The surface of the target that the binder covered was mostly exposed β-strand, an edge whose backbone was free to pair with a strand from a partner. Oily and charged side chains lay close together along it, so a binder had to satisfy both. The target was LptC from Haliscomenobacter, the periplasmic protein of the machinery that carries lipopolysaccharide to the outer membrane; the sequence may be one domain of it. The binder was a minibinder of 64 residues. Every structure described here, and every effect on binding, came from a prediction model and not from a laboratory test.

Target sequence: MRNILTLITLAILFLQSCAGKEEQVETFSKEAVYLETINDVDMLYSDSALIRVRIRGPVMLRHLVSDDPRQEFIKGIKVDFFNATGGLAGTLTAKYAVRYEYKGLTLVRDSVVWKSVDGKKLESPELTWNERDQQVSTNRFVVVTTLKDTIRSHGFTANQDFSNIRFSAVDGSLEVKQ

Starting binder sequence: SEEEIIAFLVRELSRGNFLISKATSEVIFEYKGKEYEVRLSRSSYEEDDDIEPLFEVESLKELN

Computed backbone of the complex, before any changes:
């Protein structure tokens, strides 16, 4: 009788502990990284074991809250794009950028300059870089300077190595290949 | 306990498809209901043909 009563008492105490633990199911998570402020960042992005992009900036804010992680370059950005053989294809600079980590999209704004190593230059208030398609585009005003020509357009698309350049005109698309 | 806090932080900061070769960082985060500020350095090193991240914690401070 004493041993049975002792076992029941222990079981009751254990059940009260479990009931308290079950209320933890309704409590909010208390583990989250909110913000990483990264100074003098130098980072490499690779695809298929090849370095494709190098990104540098004085200050990057990495927002790690779970549903929209972002990397925000608030004091300028420089991006080096590399071709398939590992050589430099071009560089991009701007005063601001935001990379949406889940989408693989980067919006670049404010004094955007994109230069190829073969002498092409693109200037725009805004570009979008799609990492998955390896494409750079804008619907905004763009000026492209080559050794021969200056082209002004509203709209631009190209591969991130400056190949397959396409322009949009006021009433349609204009494609320029070099 | 400090080891647990740092292990949680390093795991969360290591997510993503990129490698930081050099930087200094400040992190604001919550672990088990308390807020913390960590200052750390990020770098990388080669080991057996792999490039691995390295985190060096410079300070850990619980916030009020």
């Amino acid at each position: 009788m004493r041993n049975i009563l002792t076992l029941i008492t222990l079981a009751i105490l254990f059940l009260q502990s479990c009931a308290g633990k079950e209320e933890q199911v309704e409590t909010f998570s208390k583990e989250a990284v909110y913000l990483e402020t990264i100074n003098d960042v130098d980072m490499l992005y690779s695809d298929s074991a090849l370095i494709r992009v190098r990104i540098r900036g004085p200050v990057m804010l990495r927002h790690l809250v779970s549903d929209d992680p972002r990397q925000e370059f608030i004091k300028g950005i420089k991006v080096d794009f590399f071709n398939a053989t590992g050589g430099l294809a071009g560089t991009l600079t701007a005063k601001y950028a935001v990379r949406y980590e889940y989408k693989g999209l980067t919006l670049v704004r404010d004094s955007v300059v994109w230069k190829s190593v073969d002498g092409k230059k693109l200037e725009s208030p805004e570009l979008t870089w799609n990492e998955r398609d390896q494409q750079v585009s804008t619907n905004r005003f763009v000026v492209v300077t080559t050794l021969k020509d200056t082209i002004r357009s509203h709209g631009f698309t190209a591969n991130q190595d400056f190949s397959n350049i396409r322009f949009s005109a006021v009433d349609g698309s204009l494609e320029v290949k070099q | 306990s400090e080891e647990e806090i740092i292990a949680f932080l390093v795991r969360e900061l290591s997510r993503g498809n990129f490698l930081i070769s050099k930087a200094t960082s400040e992190v604001i985060f919550e672990y088990k209901g308390k807020e913390y500020e960590v200052r750390l350095s990020r770098s990388s090193y080669e080991e057996d043909d792999d490039i691995e991240p390295l985190f060096e914690v410079e300070s850990l401070k619980e916030l009020n």

On the target, the site ran along strand residues E31 to N39 and V41 to L44, with R62 and L64 at one side and the loop residues S29 and K30 at one end. The binder's first strand, from T24 to Y31, paired with the backbone of target residues A32 to N39. Its first helix placed F8 and E12 against V33 and L13 against E36. In the loop between them, F18 and I20 covered M43, while L19, S21 and K22 formed backbone hydrogen bonds with L44 and D42. From the binder's second strand, R42 formed a salt bridge with E36, although it also lay near the like-charged R62. This design was the first reference.

The first mutant was G16M/A23R/K32H. In the reference, G16 and A23 made only slight contact with the target, and K32 paired through its backbone with K30. The G16M/A23R/K32H variant was predicted to bind less strongly, and the reference was kept. In the model, M16 lay against R62, R23 formed a salt bridge with D42, and H32 reached E31. However, T24 lost its backbone pairing with N39, and F18 moved from R62 towards L44, I55 and R99. The new contacts may have come at the expense of the strand pairing, though the three mutations cannot be separated.

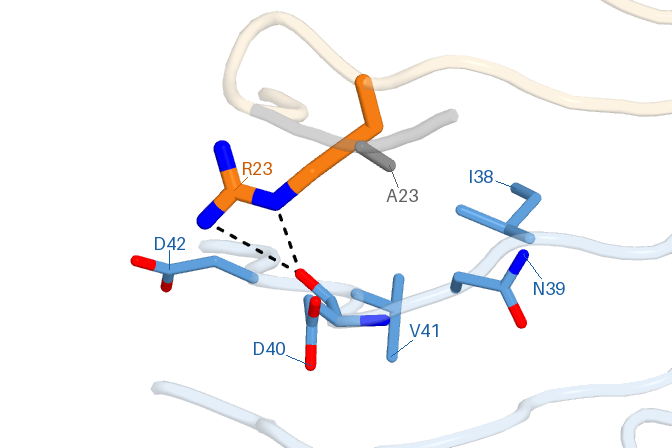
Close-up of A23R, with the old side chain in gray, the new one in orange and target residues I38, N39, D40, V41 and D42 in blue. Dashes in these pictures mark polar contacts in a single prediction; the text follows the consensus of the predictions, so the two can differ.

The next mutant, T24E, changed a binder strand residue that held N39 through its backbone. Benchmarked against the reference, the T24E variant was predicted to rank equally for binding, so it was not carried forward. E24 kept the same backbone pairing, which does not depend directly on the side chain, and this probably explains the small effect. Elsewhere, the side chain of R15 gained a hydrogen bond to the backbone of L64.

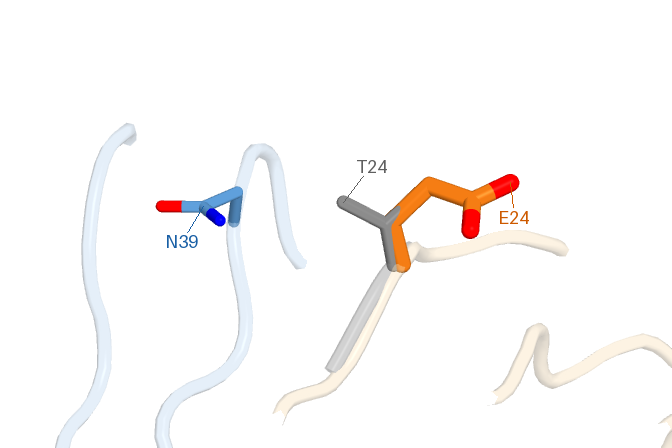
Close-up of T24E beside target residue N39.

R15K/I20N/S25M followed. R15 had held R62 through its backbone, I20 had covered V41 and M43, and S25 had both touched E36 and hydrogen-bonded to it. Against the target, R15K/I20N/S25M made for a much worse binder by prediction, and the reference stayed in place. The binder settled in a different pose, in which K15 made only marginal contact with T27, N20 had no lasting contact, and M25 still touched E36 but without the hydrogen bond. Placing a polar asparagine where an oily isoleucine had covered V41 and M43 is a plausible contributor, but the mutant does not show which mutation did the damage.

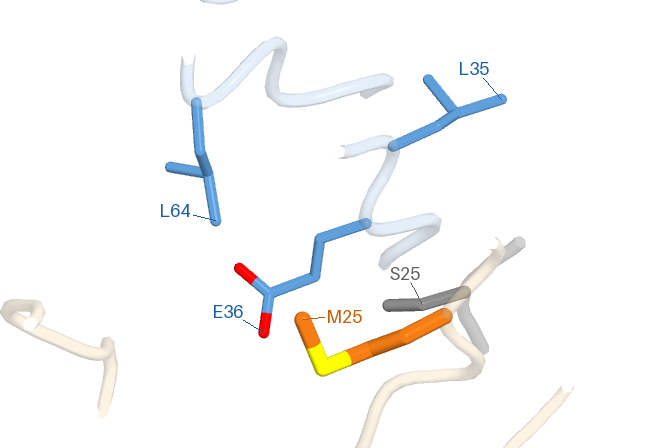
Close-up of S25M, with the old binder laid onto the new pose and target residues L35, E36 and L64 drawn.

In G16A/T24E/R42H, G16 had only brushed R62, T24 had paired with N39, and R42 had formed the salt bridge with E36. The G16A/T24E/R42H variant was predicted to bind far less strongly, and it was set aside. E24 kept the pairing with N39, while H42 retained a hydrogen bond to E36 but not the salt bridge. R15 also lost its backbone hydrogen bond to R62. Since T24E alone had been predicted to be neutral, suspicion fell on the other two mutations or on the combination, and the lost charge pairing was one possible reason.

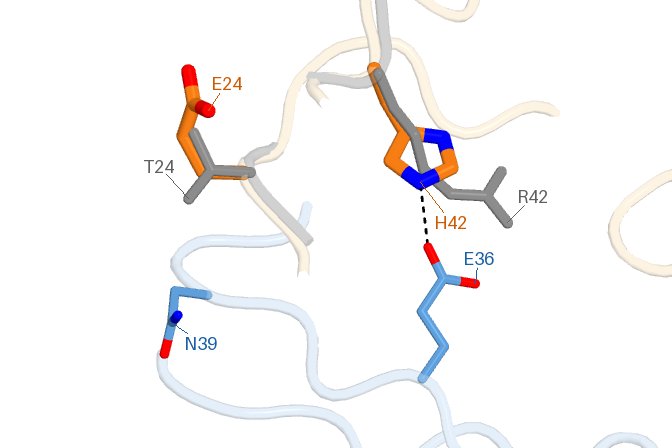
Close-up of T24E and R42H, with the old binder laid onto the new pose and target residues E36 and N39 drawn.

S25A was then tested alone, replacing the serine that touched and hydrogen-bonded to E36. Benchmarked against the reference, the S25A variant was predicted to rank higher for binding, and it became the new reference. A25 gave up the hydrogen bond but now touched I38 as well as E36. A small nonpolar side chain probably suits the oily I38 better than a hydroxyl group does. Nearby, T24 gained a hydrogen bond to N39, R15 gained one to the backbone of L64, and L19 came to rest against L44.

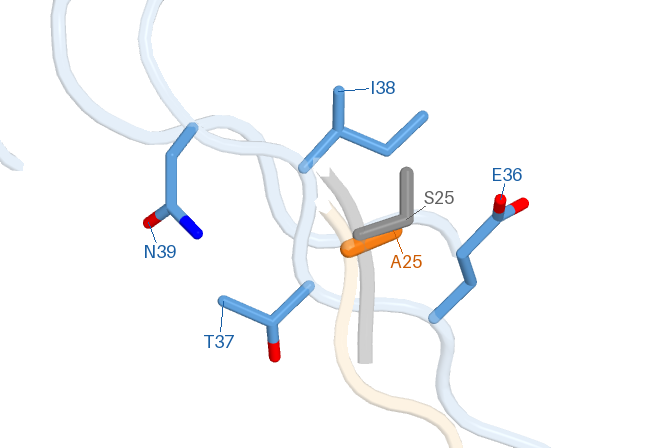
Close-up of S25A with target residues E36, T37, I38 and N39.

N17D changed a loop residue with no lasting contact with the target. Against the target, N17D made for an essentially unchanged binder, as modelled, and the S25A design remained the reference. D17 came only marginally near Y45. With so little contact before or after, the added negative charge probably had little to act on.

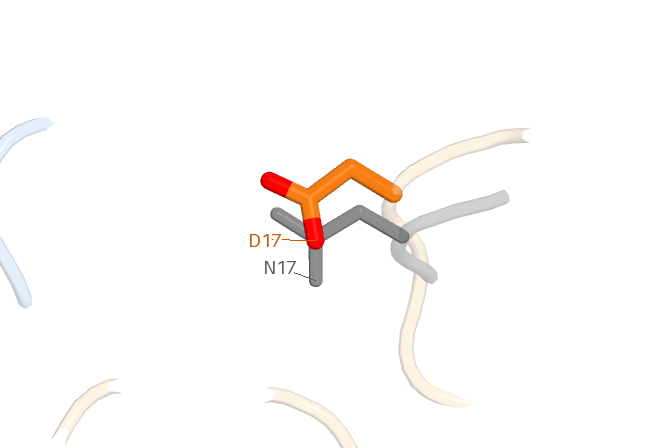
Close-up of N17D, where no target residue is close enough to be drawn.

K32N/E35L/P53H changed three binder residues that had no steady contact with the target in this reference. The K32N/E35L/P53H variant was predicted to bind more strongly, and it was carried forward as the new reference. L35 now lay against Y34, N32 made slight contacts around E26, S29, K30 and E31, and H53 still touched nothing. Exchanging a charged side chain for an oily one beside the aromatic ring of Y34 is the likeliest source of the predicted gain, but the mutations were not tested separately.

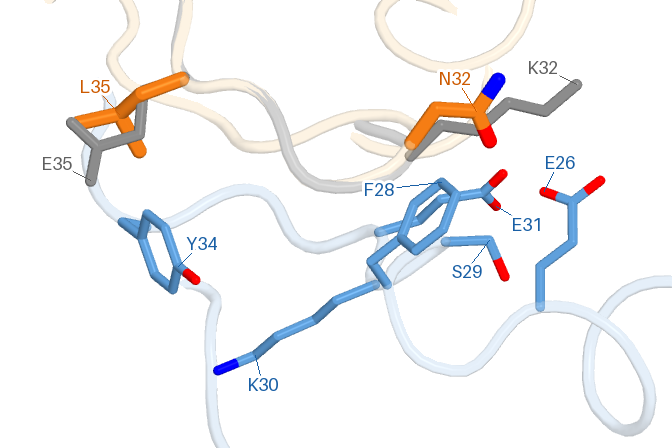
Close-up of K32N and E35L, with the old binder laid onto the new pose and target residues E26, F28, S29, K30, E31 and Y34 drawn.

In S21K/V27A/E62Q, S21 had paired with the backbone of D42 and rested against that residue, V27 had covered part of E36, and E62 had been away from the interface. Benchmarked against the reference, the S21K/V27A/E62Q variant was predicted to rank about equally, and the reference did not change. K21 kept the pairing and added a salt bridge with D42, but it also came near R54, which carries the same charge. A27 still touched E36. The attraction to D42 and the repulsion from R54 may have roughly cancelled.

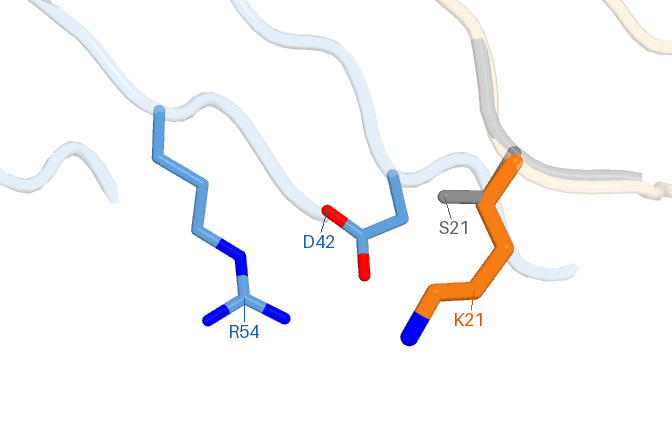
Close-up of S21K with target residues D42 and R54.

R15K/N32K/R42H altered R15, which held R62 through its backbone and the backbone of L64 through its side chain; N32, with its slight loop contacts; and R42, with its salt bridge to E36. Against the target, R15K/N32K/R42H made for a binder expected to be about as good as the reference, which was retained. K15 made only slight contact with R62, K32 regained backbone pairing with K30 and touched S29, and H42 kept a hydrogen bond to E36. I20 lost contact with I38 and V41. The recovered pairing may have offset some of these losses, but the contacts do not settle it.

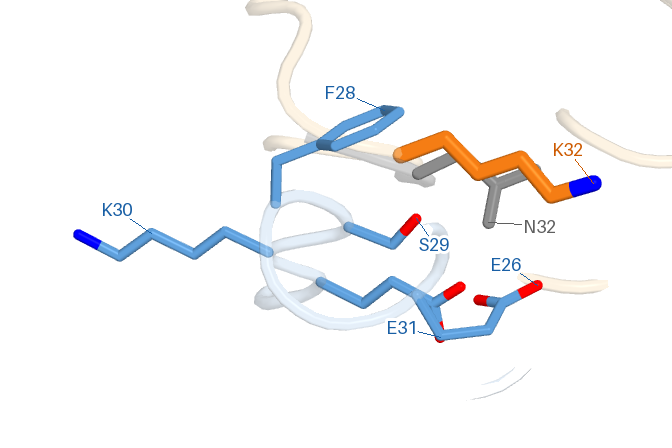
Close-up of N32K with target residues E26, F28, S29, K30 and E31.

E4L/S21R/E30V combined a helix residue away from the target, the S21 that paired with D42, and E30, which paired with A32, touched K30 and hydrogen-bonded to Y34. The E4L/S21R/E30V variant was predicted to bind about as strongly, and the reference stood. L4 remained out of contact. R21 formed a salt bridge with D42 but again lay near R54. V30 kept the backbone pairing and its contact with Y34, while losing the hydrogen bond and the contact with K30. The preserved pairing probably limited the cost.

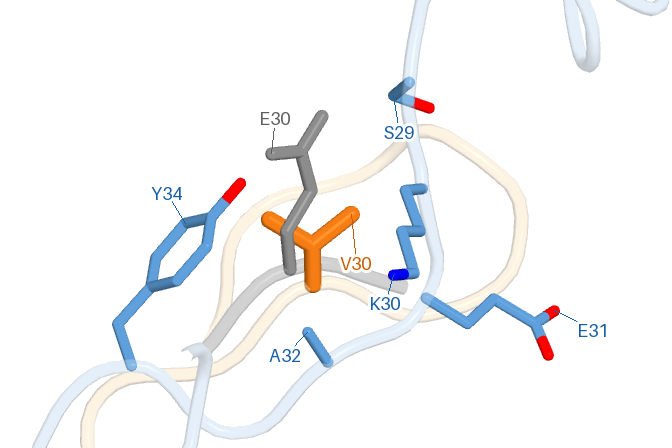
Close-up of E30V with target residues S29, K30, E31, A32 and Y34.

T24E was tried again, now in a reference where the side chain of T24 also hydrogen-bonded to N39. Benchmarked against that reference, the T24E variant was predicted to rank equally for binding and was not adopted. E24 kept only the backbone pairing, and E26 lost its own hydrogen bond to N39. Backbone pairing again appeared to matter more here than the side chain.

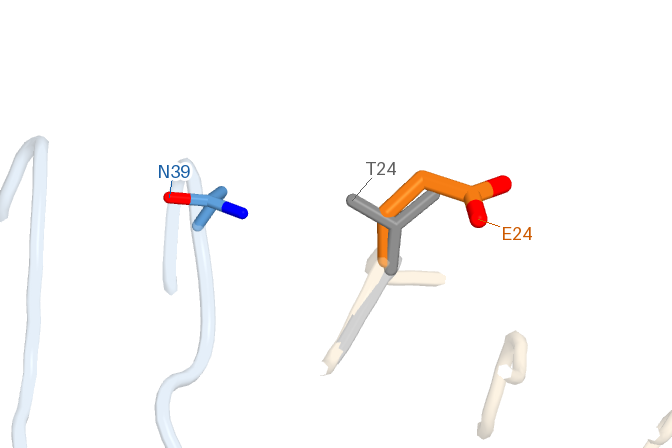
Close-up of T24E in the later reference, beside target residue N39.

R42Y replaced the arginine that touched E36 and formed a salt bridge with it. Against the target, R42Y made for a much worse binder by prediction, and the reference was kept. Y42 still hydrogen-bonded to E36, but the pose shifted: F18 left R62, and I20 left I38 and V41. Histidine at this position had also given up the salt bridge, without a predicted loss in the R15K/N32K/R42H mutant, so the missing charge alone is a weak explanation. The bulk of tyrosine may have contributed to the shift.

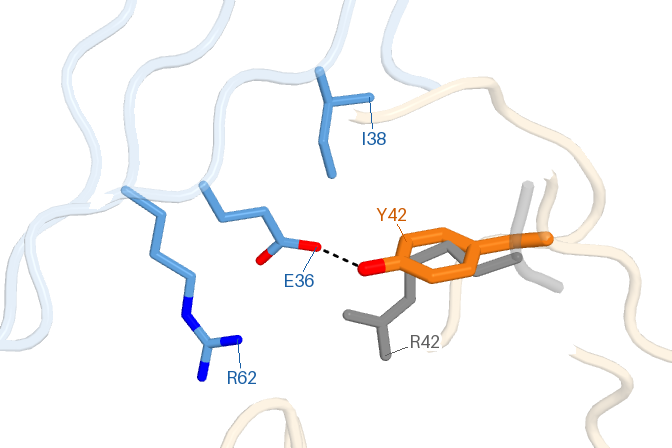
Close-up of R42Y with target residues E36, I38 and R62.

L13Y/L19Y/I28V changed L13, which touched E36 and held R62 through its backbone; L19, which paired with L44 and covered it; and I28, which paired with Y34 and L35. The L13Y/L19Y/I28V variant was predicted to bind far less strongly, so nothing was carried forward. Y13 reached V33, E36 and L64 but lost the backbone hydrogen bond to R62, and R15 lost its own as well. Y19 and V28 kept their earlier contacts. The larger, more polar tyrosine at position 13 may have disturbed this corner, though the mutations were not separated.

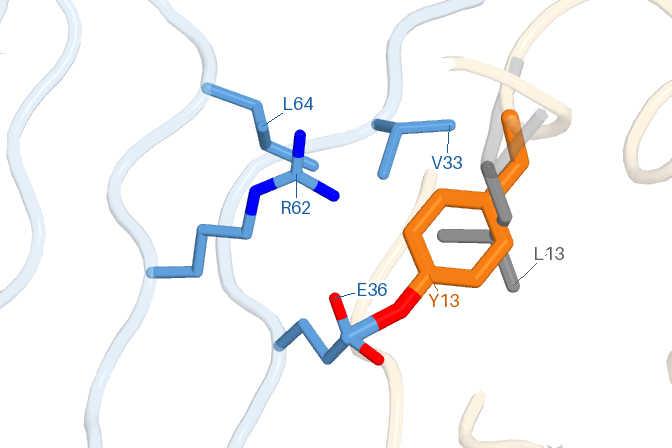
Close-up of L13Y, with the old binder laid onto the new pose and target residues V33, E36, R62 and L64 drawn.

N17D was also repeated in the newer reference, where N17 still had no steady contact. Benchmarked against that reference, the N17D variant was predicted to rank equally, and it was not adopted. D17 again came only marginally near Y45, in keeping with a position that contributes little.

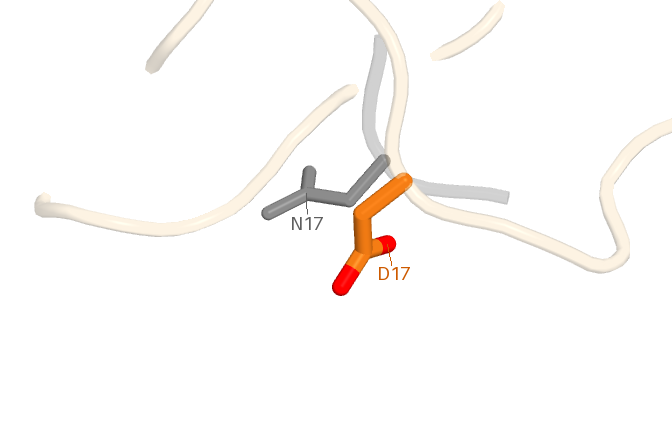
Close-up of N17D in the later reference, where no target residue is close enough to be drawn.

S21K was also tested alone, at the serine that paired with D42. Against the target, S21K made for an unchanged binder, as predicted, and the reference stayed as it was. K21 kept the pairing and formed the salt bridge with D42, again close to R54. The same balance of attraction and repulsion could account for the result.

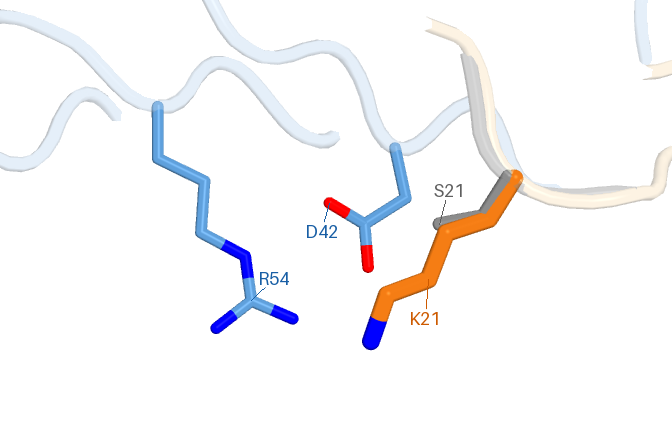
Close-up of S21K on its own, with target residues D42 and R54.

The best design overall was therefore the starting binder carrying S25A/K32N/E35L/P53H, which was predicted to bind better than the start.

Final binder sequence: SEEEIIAFLVRELSRGNFLISKATAEVIFEYNGKLYEVRLSRSSYEEDDDIEHLFEVESLKELN

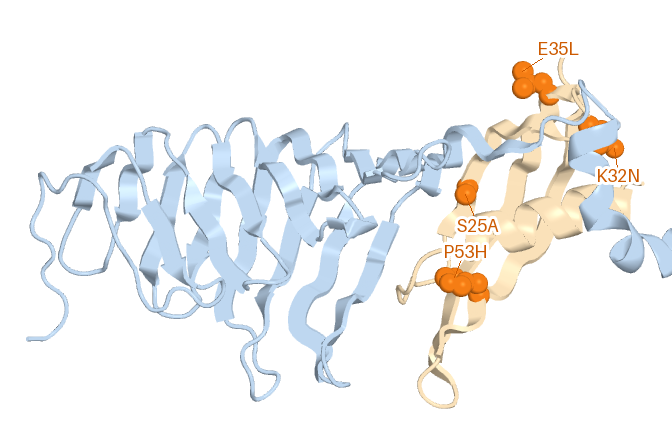
The whole final complex, with the target in pale blue, the binder in pale orange and the side chains that differ from the start as orange spheres.

Taken together, the predictions favored a binder that pairs its first strand with the target's edge from A32 to N39 and continues that pairing through its loop to D42 and L44. Where the backbone did this work, as at T24, the side chain could vary. Position 25 favored a small nonpolar side chain facing I38; methionine there appeared only in a combination that was predicted to be far worse, so its own effect is unknown. A leucine at position 35, against Y34, was probably useful, though it was never isolated. Oily residues at F8, F18 and I20 covered V33, M43 and their neighbors, and a polar residue at position 20 looks risky. At position 42, arginine suited E36, tyrosine was predicted to be harmful, and histidine gave mixed results in combinations. The predictions give no reason to replace the leucines at positions 13 and 19 with tyrosine, though neither change was tested singly. Added positive charge at position 21 brought no predicted gain, perhaps because reaching D42 also meant approaching R54, and the one change tried at position 17, at the margin of the contact area, offered little.